# Mutating a nanobody against an Aliarcobacter winged helix-turn-helix protein

The target was a winged helix-turn-helix domain-containing protein from Aliarcobacter.

Target sequence: MKSKRSKSQKAQIKEWLEDGLEIDFWKAVEYFKCRSLPQRVEELRKEGLKIKTKYEDGTRCATYYLEKEANAK

Starting nanobody, numbered sequentially along the chain: QVQLQQSGGGLVQAGGSLRLSCAASGRTDEIVYTGWFRQAPGKEREFVGGITFRLGLTTYADSVRGRFTISRDDAKATVYLQMNSLKPEDTAVYYCATIVRYSAGRARLVEYIWGQGTQVTVSS

Predicted complex (target, then binder):
Amino acid sequence: MKSKRSKSQKAQIKEWLEDGLEIDFWKAVEYFKCRSLPQRVEELRKEGLKIKTKYEDGTRCATYYLEKEANAK
Amino acid sequence: QVQLQQSGGGLVQAGGSLRLSCAASGRTDEIVYTGWFRQAPGKEREFVGGITFRLGLTTYADSVRGRFTISRDDAKATVYLQMNSLKPEDTAVYYCATIVRYSAGRARLVEYIWGQGTQVTVSS
């Protein structure tokens, strides 16, 4: 059964992503005390959030974001 | 642009309380998150707590949970850190940091803005 902290972490990560912010493992741990970011992302994907993954040069750490459609190029 | 002005802080006895303020000016309607951080001499900066602006959700470091509370006064564009039951280990320079998301044409930009820092000293 998921803890109250885990439910709060998911809600905070969802708000973060919906506000157009990106999140990686280090930010999830630092800002939300979430050591299970991939699990929270997968849960949010199952809820219908279109979360994309990218990697920065020189890092193995995934960065997650919500890419919203633009009305123009 | 957003500028931050910190206030509060000072010297207090263990068990005492202080309230820190982080007042934002400028384009404050673009703020999406404010975090509090602290750095003790010779140590790395550490996260204290933060608040999301749309839902008002808070998270705290384990070392301060139950003792520190973050709140907002939207009319003054100010975030507060209420620190109760202070311990000598809480002695540090405290920084607020605000995340701003704004549009530049069709691009969305994210900027981190840091306050100047305020000293908190907790004596035994």

All structures and binding outcomes described here were predicted computationally, not measured.

## Mutant 1: p.Thr52Ala, p.Arg54Leu and p.Thr59Asn

Introduced together into the nanobody's CDR2, p.Thr52Ala, p.Arg54Leu and p.Thr59Asn were a setback for predicted binding. They shortened one threonine, exchanged a positive charge for a hydrophobic side chain, and turned another threonine into an amide. Neither the starting design nor the mutant could be placed reliably on the target, so no particular contact or mutation could be blamed. The starting design remained the current lead.

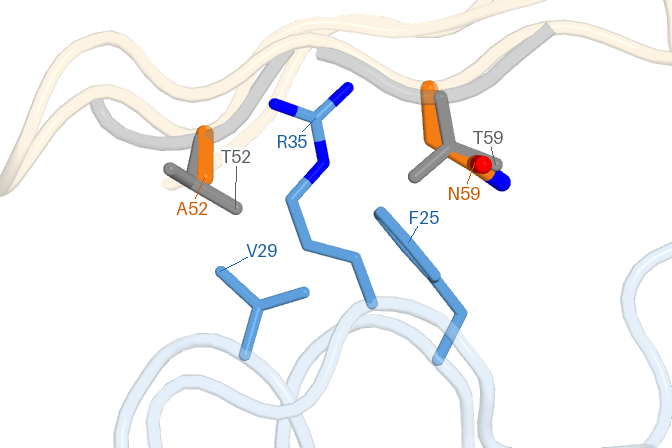
The p.Thr59Asn and p.Thr52Ala sites, with the old binder laid onto the new pose, showing old side chains in gray, new ones in orange, and target Phe25, Val29 and Arg35 in blue. These views use one predicted model apiece and draw its polar contacts as dashes; the text counts only contacts that most of the models share.

## Mutant 2: p.Thr52Gln, p.Arg101Gly and p.Leu109Val

For the mutant combining p.Thr52Gln, p.Arg101Gly and p.Leu109Val, modelled binding was worse than for the current lead. CDR2 gained a longer polar side chain, while CDR3 lost a charge and some hydrophobic bulk. The binding mode stayed uncertain, the effects could not be separated, and all three mutations were dropped.

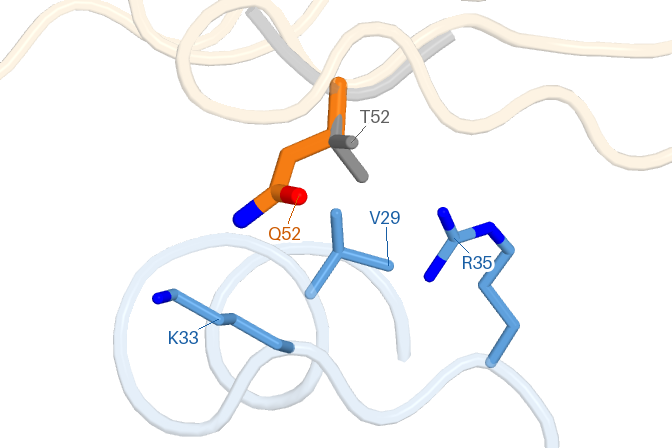
The p.Thr52Gln site with target Val29, Lys33 and Arg35, the old binder superposed on the new pose.

## Mutant 3: p.Arg106Tyr

The p.Arg106Tyr mutation weakened predicted affinity for the target. It replaced a flexible, positively charged CDR3 side chain with a neutral aromatic one. With no dependable placement before or after, contacts offered no explanation, and the arginine stayed.

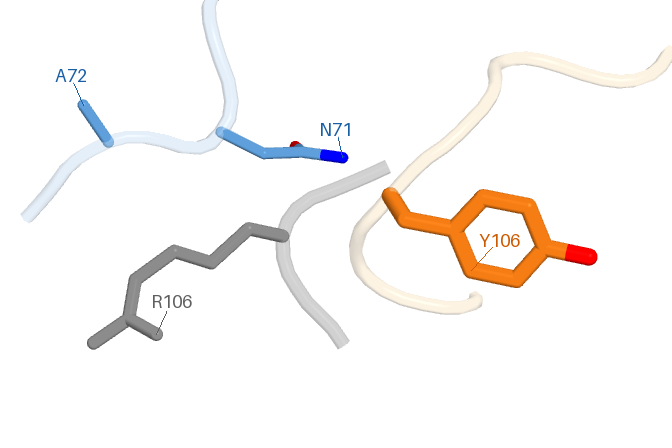
The p.Arg106Tyr site with target Asn71 and Ala72.

## Mutant 4: p.Val32Phe

Placed in CDR1, p.Val32Phe set computed binding back and was discarded. Phenylalanine kept the position hydrophobic but demanded considerably more room. Size may have been the difficulty, although neither version had a pose firm enough to reveal a clash.

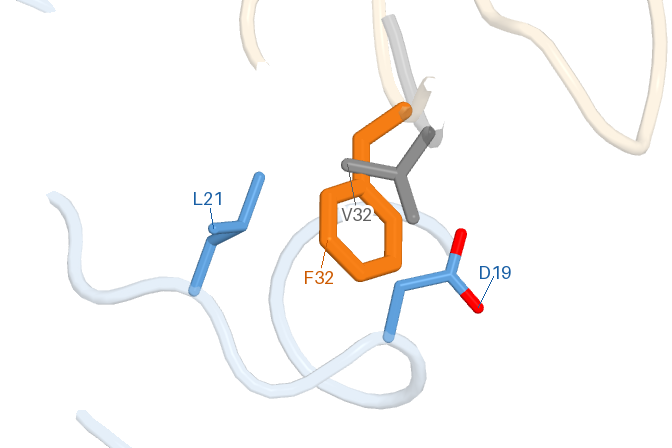
The p.Val32Phe site with target Asp19 and Leu21.

## Mutant 5: p.Leu55Asp

The p.Leu55Asp mutant was predicted to bind worse than the current lead. A carboxylate is much more costly to bury than a leucine side chain, which could have mattered if this part of CDR2 lay against the target. Both poses were too uncertain to check that idea, and Leu55 was retained.

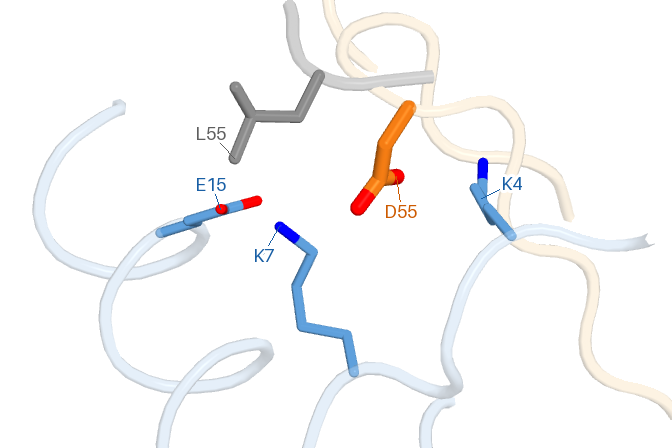
The p.Leu55Asp site with target Lys4, Lys7 and Glu15.

## Mutant 6: p.Tyr112Ile

At the end of CDR3, p.Tyr112Ile lowered the expected affinity. Isoleucine offered neither tyrosine's aromatic ring nor its hydrogen-bonding hydroxyl. Either loss might have counted, but there was no trustworthy interface in which to tell them apart. The tyrosine was kept.

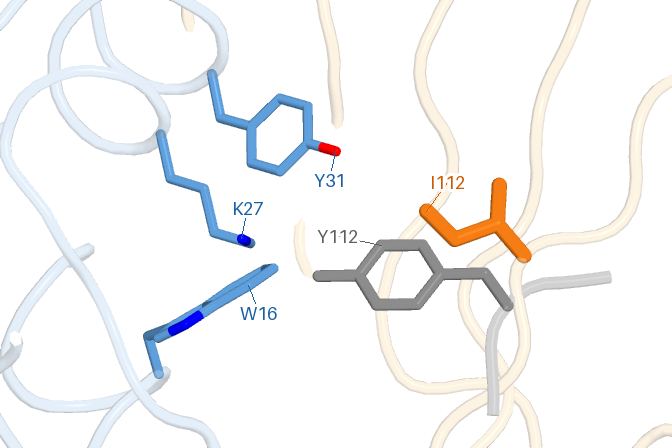
The p.Tyr112Ile site with target Trp16, Lys27 and Tyr31.

## Mutant 7: p.Val32Tyr

Introduced into the current lead, p.Val32Tyr was a step backward for predicted binding and was not kept. Again, no well-defined complex emerged. Since phenylalanine and tyrosine had both fared worse than valine, their shared bulk seemed a likelier cause than the hydroxyl.

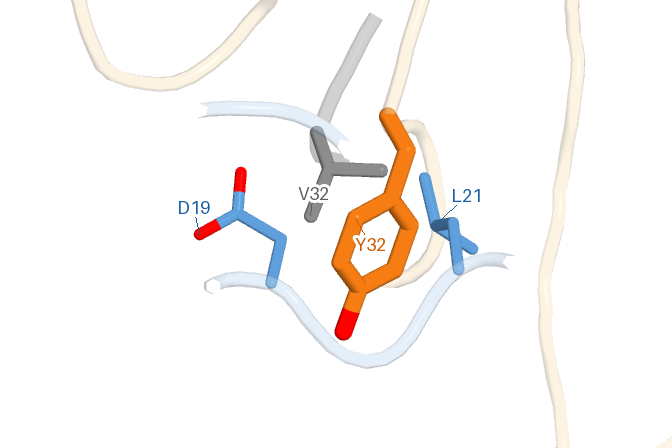
The p.Val32Tyr site with target Asp19 and Leu21.

## Mutant 8: p.Thr52Met

For the p.Thr52Met mutant, computed binding was worse, so the threonine stayed. This time position 52 had changed alone, and a long, flexible hydrophobic side chain was evidently not enough to settle the nanobody on the target. There were no reliable contacts to interpret.

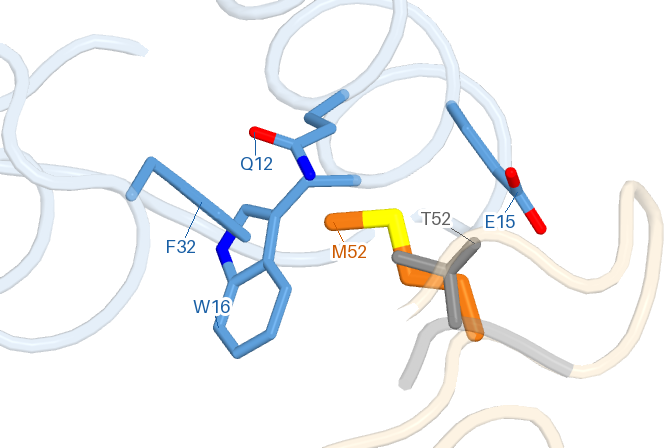
The p.Thr52Met site with target Gln12, Glu15, Trp16 and Phe32.

## Mutant 9: p.Val110Met

The p.Val110Met mutation left predicted affinity about where it was. This CDR3 position appeared to tolerate a longer, unbranched hydrophobic residue, but the nanobody's placement remained unresolved. The mutation was not carried forward.

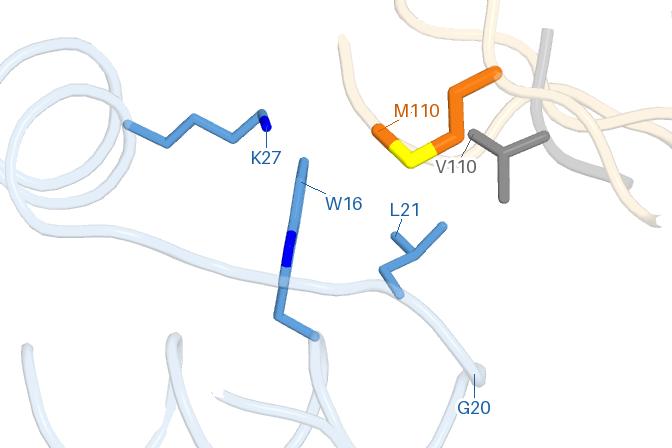
The p.Val110Met site with target Trp16, Gly20, Leu21 and Lys27.

## Mutant 10: p.Arg101Tyr

Introduced into CDR3, p.Arg101Tyr was a setback for modelled binding. Both mutants lacking Arg101 had now done worse, consistent with a useful positive charge there, though the earlier one carried other mutations and neither gave a credible pose. The starting design was still the current lead.

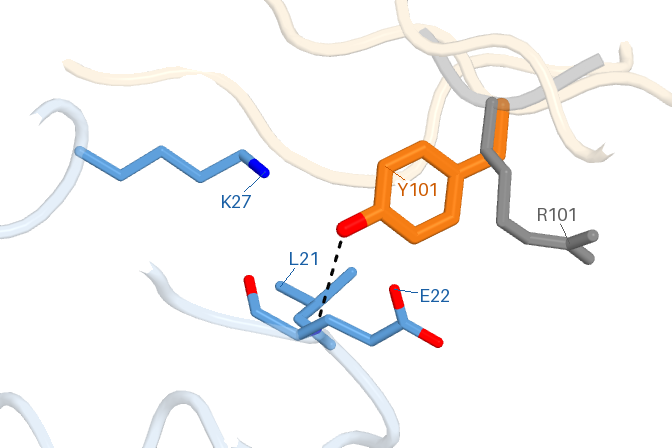
The p.Arg101Tyr site with target Leu21, Glu22 and Lys27, the old binder superposed on the new pose.

## Mutant 11: p.Tyr33Phe, p.Thr52Leu and p.Val110Ile

With p.Tyr33Phe, p.Thr52Leu and p.Val110Ile together, the nanobody was predicted to bind far better, and this mutant became the current lead. For the first time it adopted a well-defined position on the target. In CDR1, Phe33 rested against target Trp16. In CDR2, Leu52 nestled among target Gln12, Glu15, Trp16 and Phe32, all helical residues. Ile110, in CDR3, made no consistent contact with the target.

All three mutations increased hydrophobicity. Removing the hydroxyl at position 33 may have made the ring easier to bury beside the target's tryptophan. Leucine plausibly fitted against the aromatic rings and the aliphatic stems of the polar residues better than the short, polar threonine. Methionine alone had done worse at position 52, so leucine's branched shape or the accompanying mutations presumably mattered. None of the three could be credited individually.

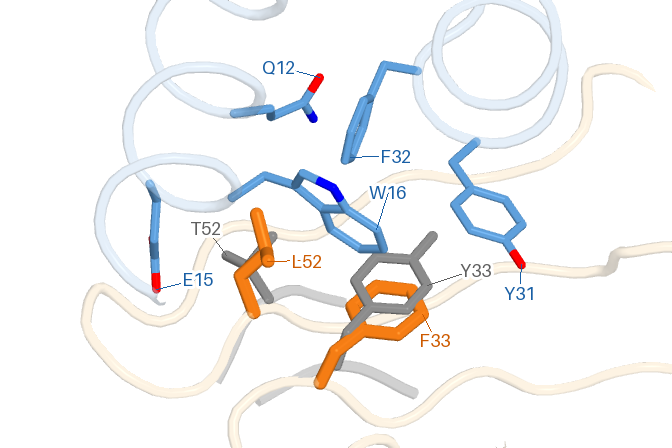
The p.Thr52Leu and p.Tyr33Phe sites with target Gln12, Glu15, Trp16, Tyr31 and Phe32.

## Mutant 12: p.Arg54Lys

In CDR2, p.Arg54Lys left the expected affinity essentially unchanged. Arg54 had formed salt bridges with target Glu18 and Asp19, while lying against target Glu15 and hydrogen bonding to it through the binder's backbone. Lysine preserved the interactions with Glu15 and Glu18 but lost the bridge to Asp19. Elsewhere, binder Ile99 lost contact with target Trp16.

A long, positively charged side chain seemed sufficient here, even without the reach to both carboxylates. The current lead kept its arginine.

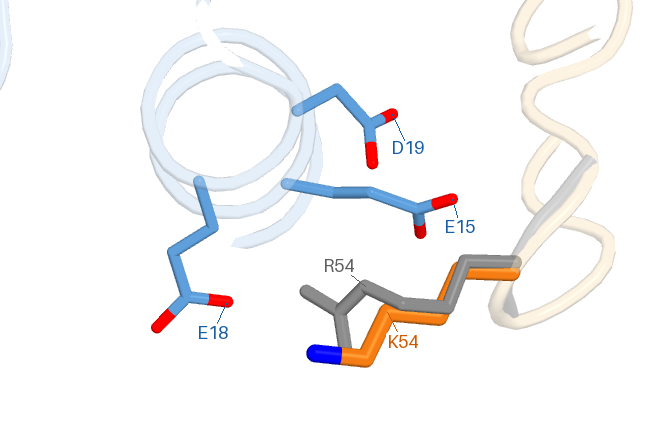
The p.Arg54Lys site with target Glu15, Glu18 and Asp19.

## Mutant 13: p.Phe33Met

Introduced into the current lead, p.Phe33Met was a severe setback for predicted binding. Phe33 had packed against target Trp16, and with methionine in its place the whole nanobody lost its defined pose. Both residues are hydrophobic, so the likely requirement was a flat, rigid ring against the indole, which a flexible chain could not reproduce. Phe33 stayed. The result supported its importance in this interface without showing that p.Tyr33Phe alone had produced the earlier gain.

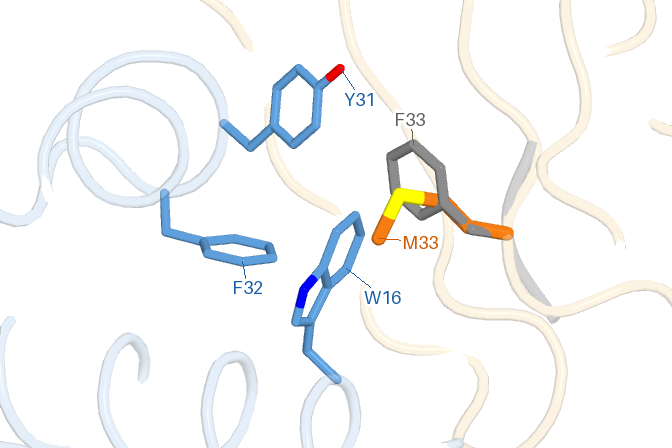
The p.Phe33Met site with target Trp16, Tyr31 and Phe32, the mutant superposed on the earlier design's pose.

## Mutant 14: p.Phe53Tyr

For the p.Phe53Tyr mutant, modelled binding was about the same as for the current lead. Either ring at this CDR2 position only grazed target Glu15, which probably left the added hydroxyl little to do. The pose did move: binder Phe33 picked up target Tyr31 and binder Ile110 reached target Leu21, while the hydrogen bond from binder Tyr112 to target Tyr31 disappeared. Those changes may have offset one another. Phe53 was retained.

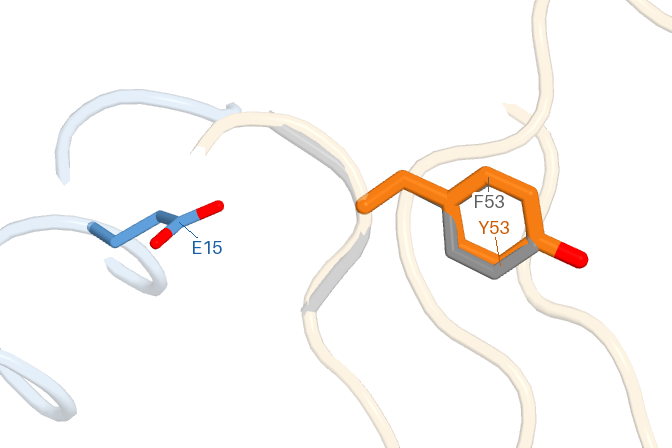
The p.Phe53Tyr site with target Glu15.

## Mutant 15: p.Val32Ala

The p.Val32Ala mutation improved predicted affinity and was taken into the current lead. Alanine sat against target Asp19, just as valine had, and elsewhere binder Leu52 lost its contact with target Trp16, so the contacts alone did not explain the gain.

The series at position 32 was more suggestive. Both aromatic replacements had done worse than valine, albeit in the starting background, and the smaller alanine did better. A methyl group may have let CDR1 approach the target's aspartate without crowding it or shielding its charge from water.

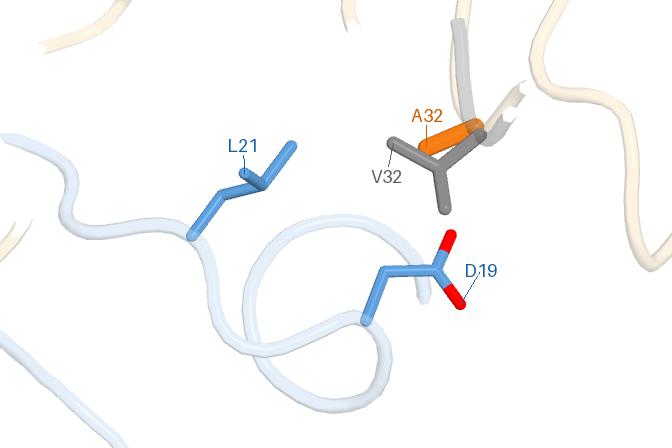
The p.Val32Ala site with target Asp19 and Leu21.

## Mutant 16: p.Ser103Tyr

Added to CDR3, p.Ser103Tyr was a loss for computed binding and was dropped. Neither serine nor tyrosine touched the target consistently, yet the nanobody shifted. Binder Leu52 regained target Trp16, and binder Arg101 gained a hydrogen bond to the backbone of target Asp19, but binder Tyr112 lost its hydrogen bond to target Tyr31.

The bulky ring may have acted indirectly, through the shape of the loop. The missing hydrogen bond was unlikely to be the whole explanation, because p.Phe53Tyr had lost it too without a clear penalty.

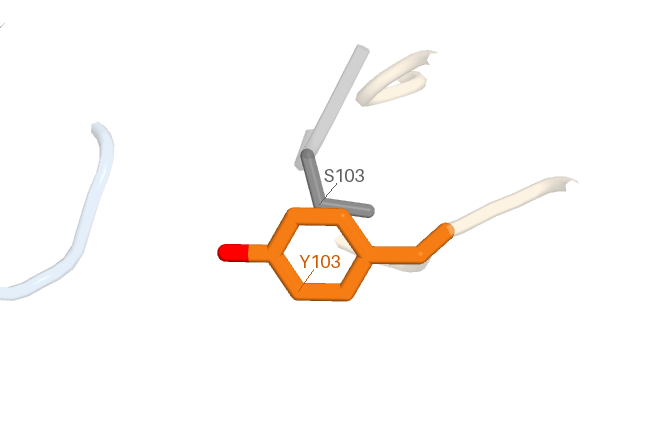
The p.Ser103Tyr site, the old binder superposed on the new pose, with no target residue near enough to draw.

## Mutant 17: p.Ala107Arg

The p.Ala107Arg mutant was predicted to bind much like the current lead. Neither residue at this CDR3 position held a persistent contact with the target. The arginine could presumably extend into solvent, where its size and charge would make little difference. Alanine was kept.

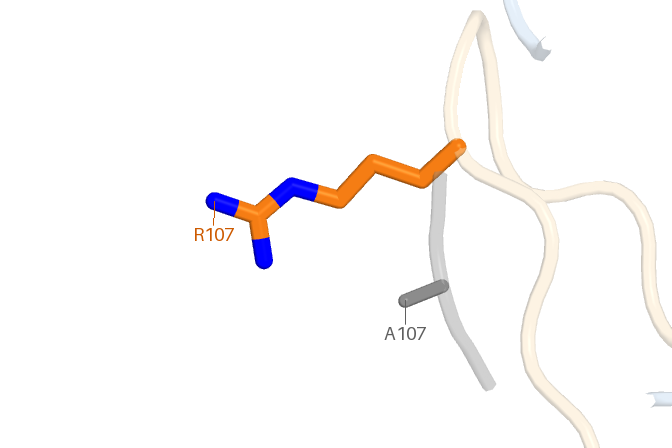
The p.Ala107Arg site, the old binder superposed on the new pose, with no target residue close enough to show.

## Mutant 18: p.Val100Gly

In CDR3, p.Val100Gly raised the expected affinity and was carried forward. Valine had only brushed target Leu21, and glycine did the same, so direct contact did not account for the improvement. Glycine allows backbone conformations that a β-branched valine disfavors, and that freedom may have helped the neighboring binder residues Ile99, Arg101 and Tyr102 settle against the target.

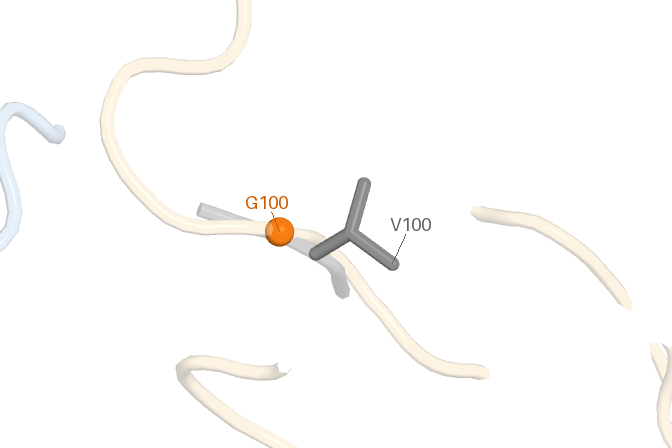
The p.Val100Gly site, with no target residue near enough to draw.

## The final design

The best design carried p.Val32Ala, p.Tyr33Phe, p.Thr52Leu, p.Val100Gly and p.Val110Ile. It was predicted to bind far better than the starting nanobody, and its interface was modelled with confidence.

Final sequence: QVQLQQSGGGLVQAGGSLRLSCAASGRTDEIAFTGWFRQAPGKEREFVGGILFRLGLTTYADSVRGRFTISRDDAKATVYLQMNSLKPEDTAVYYCATIGRYSAGRARLIEYIWGQGTQVTVSS

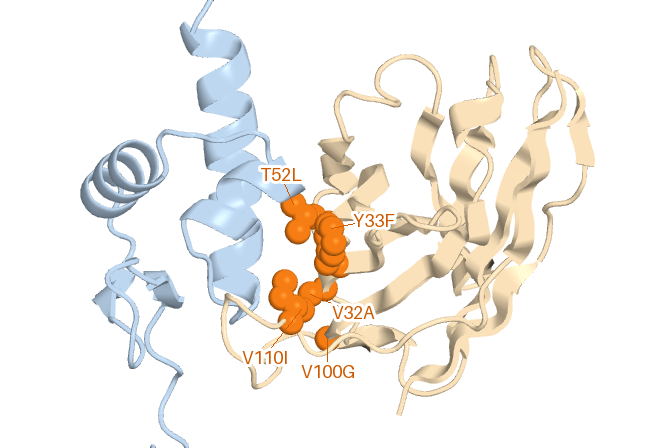
The whole final complex, with the target in pale blue, the binder in pale orange, and side chains that differ from the start as orange spheres.

## What this target wants from a binder

The predictions favored well-shaped hydrophobic side chains against the target's aromatic Trp16, Tyr31 and Phe32. The clearest case was a phenyl ring at binder position 33, which lay against target Trp16 and Tyr31 in the final complex. Binder Leu52 covered target Gln12, Glu15 and Phe32, and binder Ile110 by then reached target Trp16, Lys27 and Tyr31, although neither branched residue was tested alone. Target Tyr31 was further enclosed by the nanobody's framework residues Phe37 and Phe47, with a hydrogen bond from binder Tyr112 and another, to its backbone, from binder Thr59.

Along the target's acidic stretch, the predictions favored positive charge and backbone hydrogen bonds. Binder Arg54 paired with target Glu18 and Asp19, with lysine an acceptable substitute, and binder Arg101 also formed a salt bridge with Asp19. The backbones of binder Arg54 and Leu55 bonded to target Glu15, and that of binder Tyr102 to the backbone of target Asp19.

Beside these contacts, small residues were preferred: alanine at binder position 32 and glycine at 100. Predicted binding suffered with aromatic residues at 32, tyrosine at 101, 103 or 106, aspartate at 55 and isoleucine at 112, though all except the change at 103 were tried before a defined pose existed. Above all, the predictions argued against trading the ring of Phe33 for a flexible chain.